Student: How does a binder grip a mostly helical surface where hydrophobic side chains lie among lysines and arginine? The target is 4a-hydroxytetrahydrobiopterin dehydratase from Aliicoccus persicus, and the design is an 82-residue minibinder.

Target: MSVMEQVKKLEDKDWVLKNDDLIVKKFTFENHLDGANFAKKVSVYAEAVIHHPEIRIGYKEVTVGWRTYSEDGLTEKDVAGAKATDRLFKVMF

Starting design: QAVFKLSAGADPALDFQAAVDDDDDPDDEYYVIVEYNSGRGSRLSRAEAIELAKRALRRFRRRFPHLRSRLAISFDGTIERF

Predicted complex (target, then binder):
Amino acid sequence: MSVMEQVKKLEDKDWVLKNDDLIVKKFTFENHLDGANFAKKVSVYAEAVIHHPEIRIGYKEVTVGWRTYSEDGLTEKDVAGAKATDRLFKVMF
Amino acid sequence: QAVFKLSAGADPALDFQAAVDDDDDPDDEYYVIVEYNSGRGSRLSRAEAIELAKRALRRFRRRFPHLRSRLAISFDGTIERF
Repeated sequence: MSVMEQVKKLEDKDWVLKNDDLIVKKFTFENHLDGANFAKKVSVYAEAVIHHPEIRIGYKEVTVGWRTYSEDGLTEKDVAGAKATDRLFKVMF
Repeated sequence: QAVFKLSAGADPALDFQAAVDDDDDPDDEYYVIVEYNSGRGSRLSRAEAIELAKRALRRFRRRFPHLRSRLAISFDGTIERF
């Protein structure tokens, strides 16, 4: 399955494709510290795989964006990151 | 959709989580990640934390024998891969 076919499946899980090179999802939380803790765990994953997302922590929400700056477009690492982000959210909440 | 949550035990220094989504490609590689936070009152040595994490990985692999998986441990933010 190609990267873009996998991205289309991620769009079914509320990931949004932007400019063909970034996939972004917003997560909401009942309290702010749950969001901060989630962002921390996403960051631990990023360190483990040596591929890092953009993370924005807002009040009771966290936005995670995966992209590969060294490539023209999304890569398998971005898809894997998005999948791992969703798994972390399911496990934690 | 299947969610599987692993625990490395009751030790507060270890935070262990893994989930499996039944939509996932069986060829995907899963990182099973354990956080070791020494400042949370644990008496575990580094070697004991590694052994507990490896036991958790074995439980994951028995539950999901069709998946490829690797273990990573964060020792107070420093990652070691196994």

Tutor: It must cover the nonpolar parts without stranding the charges. Every structure and outcome here is predicted, and none is measured.

Student: The first variant has Q17L and D28T. Binder Q17 touches target K41 and V91, and D28 forms salt bridges with target K83 and R87.

Tutor: The calculation disfavors it and finds no reliable pose. Losing the salt bridges may contribute, but neither substitution is isolated.

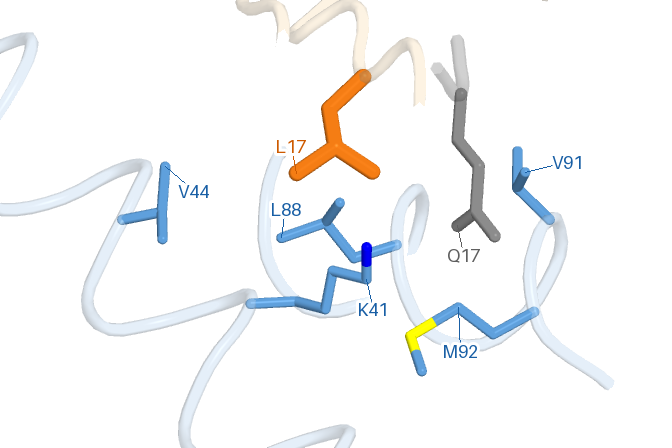
Q17L near target K41 and V91, with old side chains gray, new ones orange and target residues blue. Dashes in these pictures mark polar contacts in a single prediction; the text goes by what most predictions agree on, which may be fewer bonds.

Student: What about Q17E with I33F, whose isoleucine rests against target Y45?

Tutor: Also disfavored, with an uncertain placement. Glutamate could suit target K41, but perhaps phenylalanine crowds the helix.

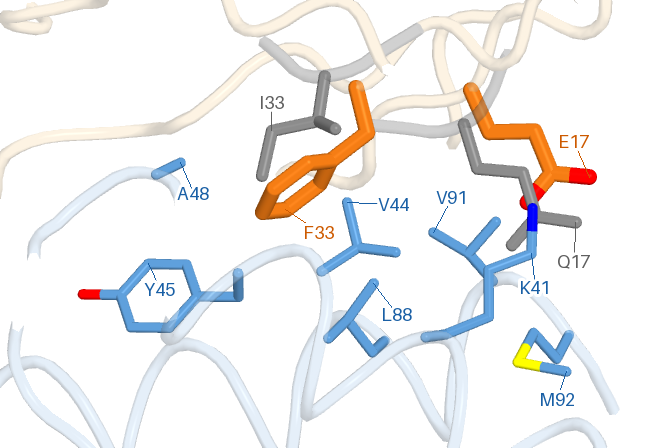
Q17E and I33F near target K41, Y45 and V91.

Student: And Y31F with I33R? Binder Y31 touches target V49.

Tutor: This pair is disfavored, and no dependable complex emerges. Arginine may bring unwelcome charge to a nonpolar patch.

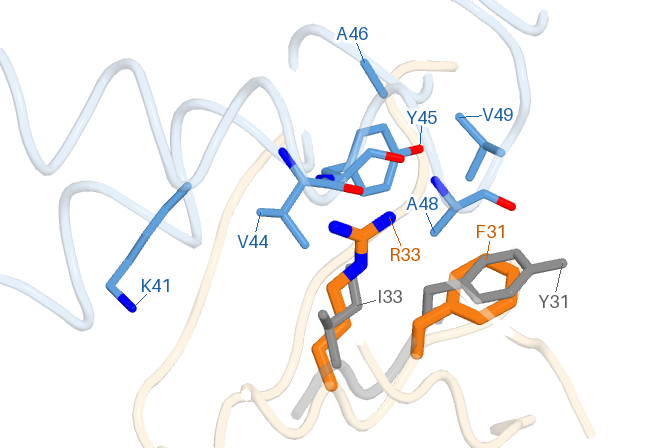
Y31F and I33R, overlaid on the earlier pose, near target Y45 and V49.

Student: Y31W comes with I79V, whose isoleucine meets target E47 and A48.

Tutor: The calculation favors it, making it the best design so far. W31 spans target Y45, A48 and V49, V79 adds target V44, and binder I33 gains target V44 and L88. The broader ring plausibly covers more hydrophobic surface, though the substitutions share the credit.

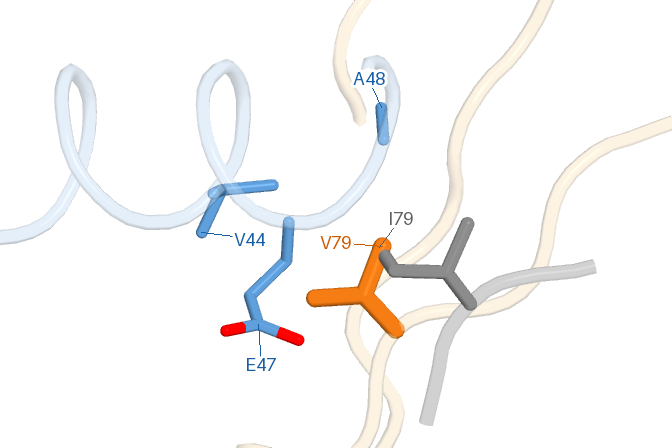
I79V beside target V44, E47 and A48.

Student: Building on that, A2R and S7N? Neither old residue has a steady target contact.

Tutor: The calculation is indifferent, so neither is kept. The new side chains find no lasting partners either.

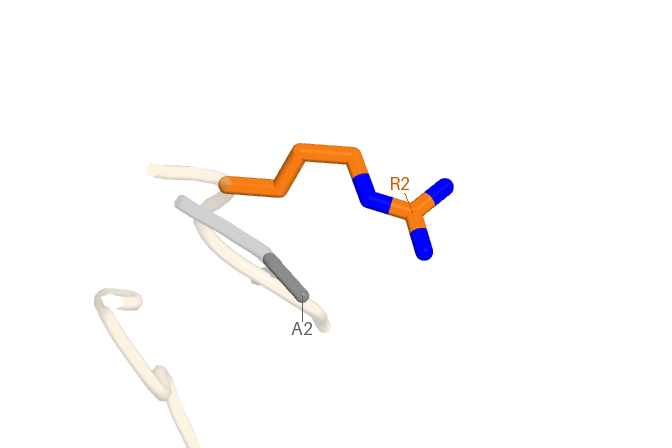
A2R, with no target residue close enough to show.

Student: Y30E and W31M? Binder Y30 hydrogen-bonds to target R87, and W31 covers target Y45, A48 and V49.

Tutor: They are strongly disfavored, with no trustworthy pose. Removing both rings probably costs packing that glutamate and methionine cannot replace.

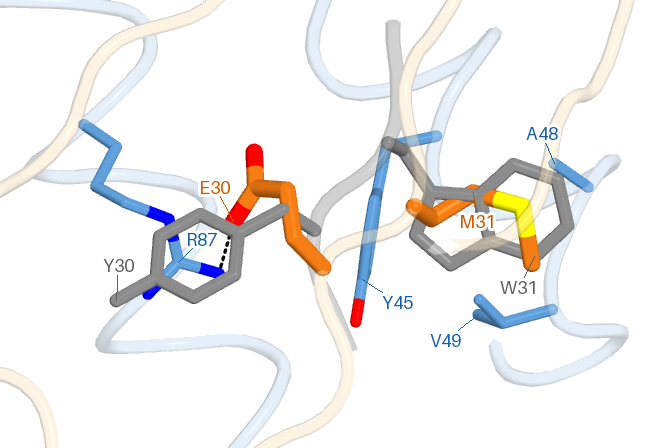
Y30E and W31M near target Y45, A48, V49 and R87.

Student: D15T and D24P? In the best design so far, neither aspartate holds a steady contact.

Tutor: This variant is favored and carried forward. T15 grazes target K41, while P24 has no regular partner. Binder Q17 gains target K41 and L88, though other contacts fade. Proline might stiffen its loop, but the cause is unclear.

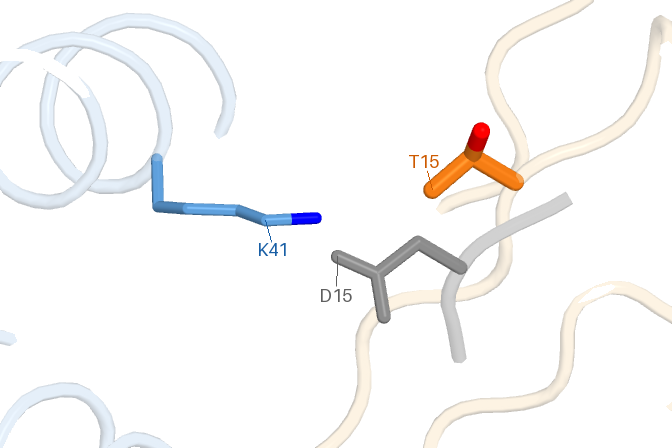
D15T beside target K41.

Student: S7N with A10V, both at positions without steady contacts?

Tutor: The calculation disfavors them. Neither engages the target, and binder E35 loses target V44, which offers little explanation.

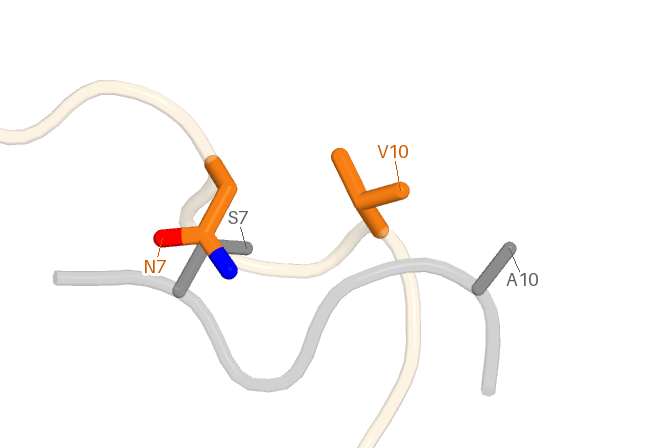
S7N and A10V, with no target residue close enough to show.

Student: F16I and V34A? These strand residues also lack steady contacts.

Tutor: They are favored, giving a new best design so far. A34 only brushes target V44, and I16 has no partner. Binder Q17 now hydrogen-bonds to target K41 and touches V91, while binder I33 reaches target K41. Smaller side chains may let the sheet settle differently.

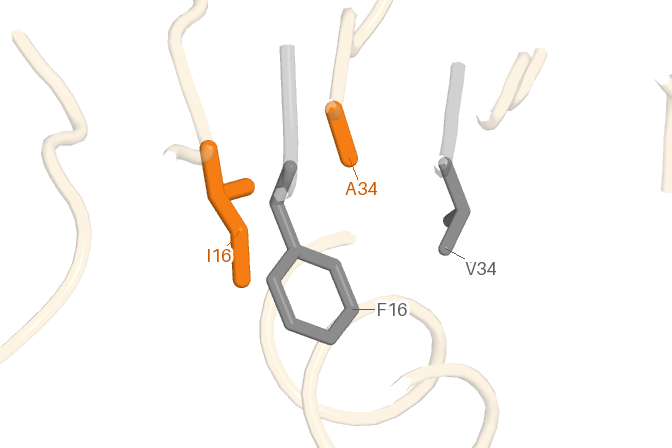
F16I and V34A, with no target residue close enough to show.

Student: D28F and Y30L? Binder D28 pairs with target K83 and R87, and Y30 hydrogen-bonds to that arginine.

Tutor: The calculation heavily disfavors this and cannot place the binder reliably. Neither new side chain can offer those charges a polar partner, a likely cost.

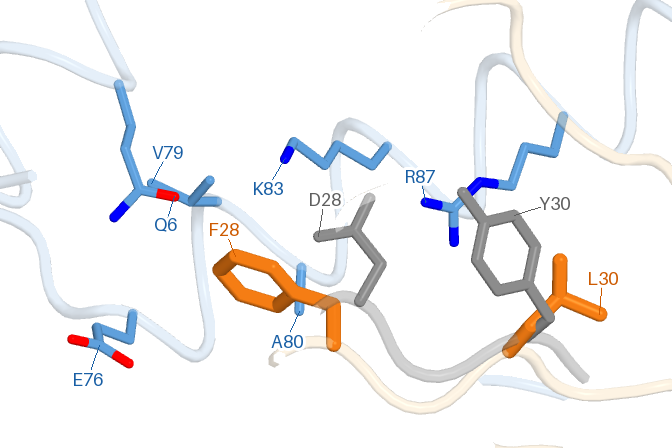
D28F and Y30L near target K83 and R87.

Student: I33F with E35S? Binder I33 touches target K41, V44, Y45 and L88, and E35 forms salt bridges with target K40 and K41.

Tutor: It is disfavored by a wide margin, and the pose is uncertain. Serine cannot form those bridges, and phenylalanine may again fit poorly.

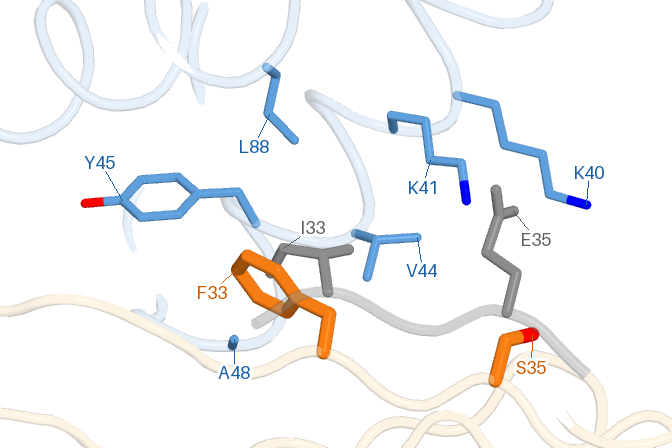
I33F and E35S near target K40, K41, V44 and Y45.

Student: D21T and E29R? Binder D21 pairs with target R87, which E29 only skims.

Tutor: The pair is disfavored. T21 touches target K90, and R29 skims target R87. Binder D25 gains a salt bridge to target K83, but losing negative charge near this basic helix probably outweighs it.

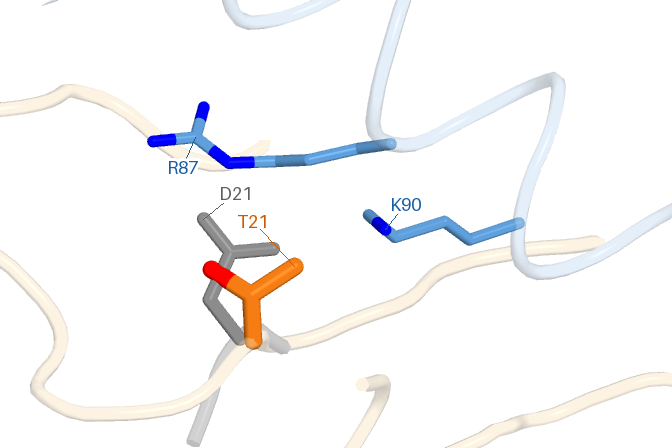
D21T near target R87 and K90.

Student: D28R and R81L? Binder D28 bridges target K83 and R87, and R81 hydrogen-bonds to the backbone of target A48.

Tutor: This is sharply disfavored, with no credible pose. Arginine would face like charges, and leucine cannot make that hydrogen bond. Either could matter.

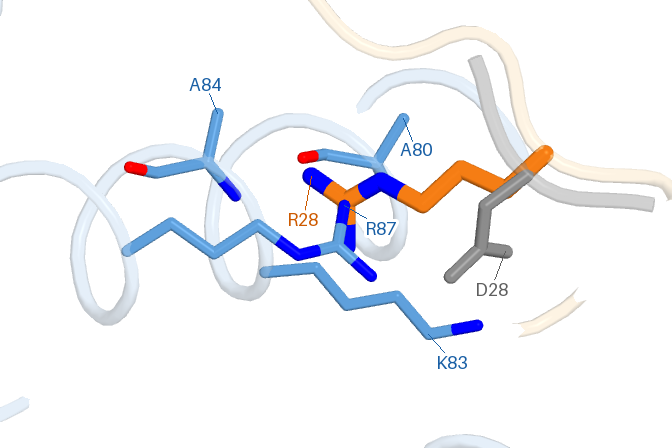
D28R, overlaid on the earlier pose, near target K83 and R87.

Student: W31L and I33Q, replacing the residues over target V44, Y45 and V49?

Tutor: The calculation strongly disfavors them. L31 keeps target Y45 and A48 but loses V49. Q33 hydrogen-bonds to the backbone of target K41 but loses Y45 and L88. That bond apparently cannot repay the reduced hydrophobic cover.

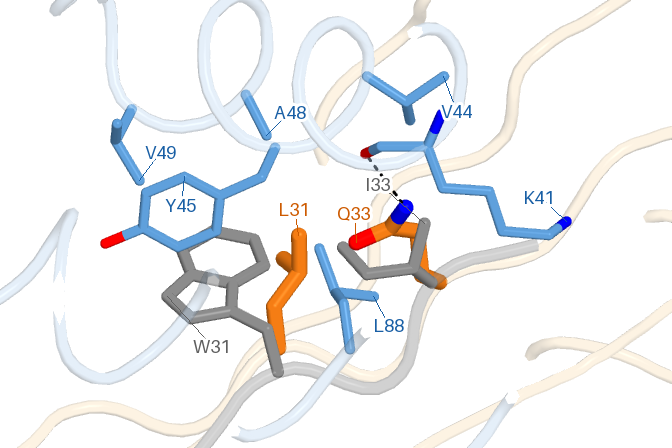
W31L and I33Q near target K41, V44, Y45 and V49.

Student: A19K and V79E? Binder A19 meets target R87 and V91, and V79 meets target V44, E47 and A48.

Tutor: These are heavily disfavored, leaving the placement unresolved. Each would put a charge beside a like charge, so repulsion is plausible.

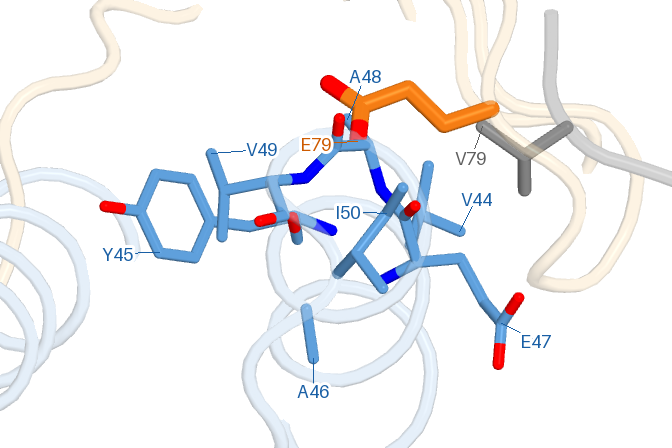
V79E, overlaid on the earlier pose, near target V44, E47 and A48.

Student: S7N with G9S, where neither old residue has a steady contact?

Tutor: The calculation favors this, and both are kept. N7 brushes target V91, S9 finds no partner, and binder A19 loses target V91. The contacts do not explain the gain, and S7N has appeared with neutral and disfavored outcomes too.

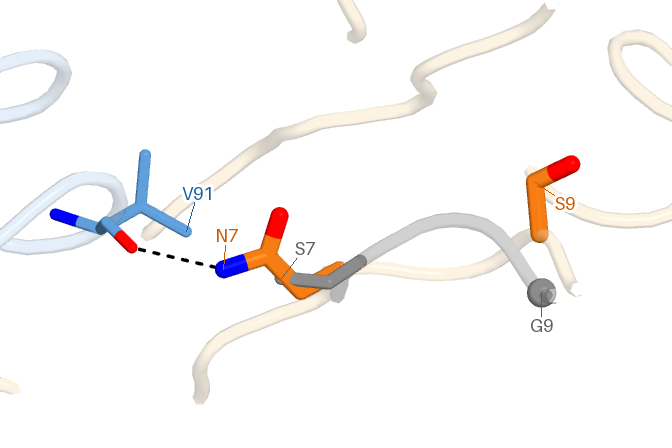
S7N and G9S, with target V91.

Student: A19G and A72R? Binder A19 rests against target R87, and A72 grazes target A48.

Tutor: They are strongly disfavored, without a convincing pose. Glycine may weaken the strand, or arginine may be too bulky.

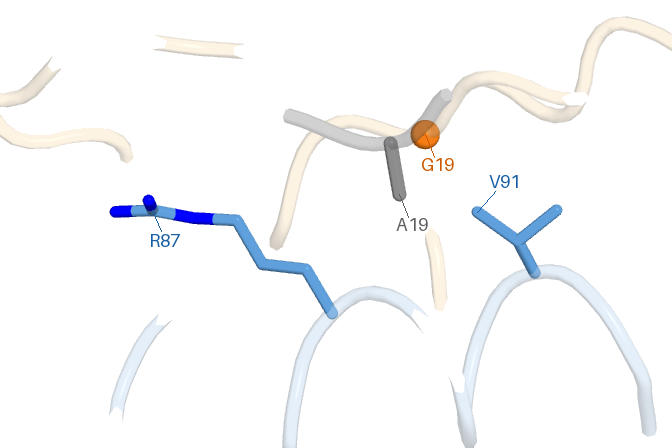
A19G near target R87 and V91.

Student: Which design comes out best overall?

Tutor: The one carrying S7N, G9S, D15T, F16I, D24P, Y31W, V34A and I79V. The calculation favors it greatly over the start, and its predicted interface is confident.

Final design: QAVFKLNASADPALTIQAAVDDDPDPDDEYWVIAEYNSGRGSRLSRAEAIELAKRALRRFRRRFPHLRSRLAISFDGTVERF

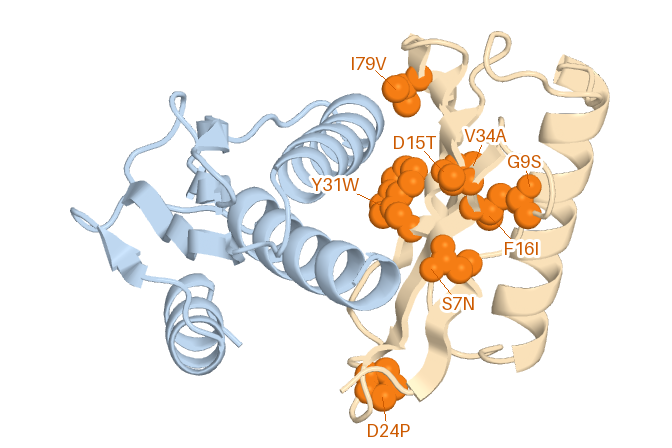
The final complex, with the target pale blue, the binder pale orange and side chains that differ from the start as orange spheres.

Student: So what does this target want?

Tutor: The predictions favor a hydrophobic center with polar, mostly acidic edges. Binder W31, I33 and V79 supply a broad aromatic and compact branched side chains over target V44, Y45, A48, V49 and L88. Binder D21 and D28 balance target K83, R87 and K90, with Y30 hydrogen-bonding to R87. Binder E35 pairs with target K40 and K41, and binder T15 and Q17 hydrogen-bond to that same K41. Alanine appears to suit binder position 19.

Since substitutions come in pairs, individual blame is tentative. Still, the predictions argue against removing those acids, placing like charges together, shrinking W31, or making position 33 aromatic or polar.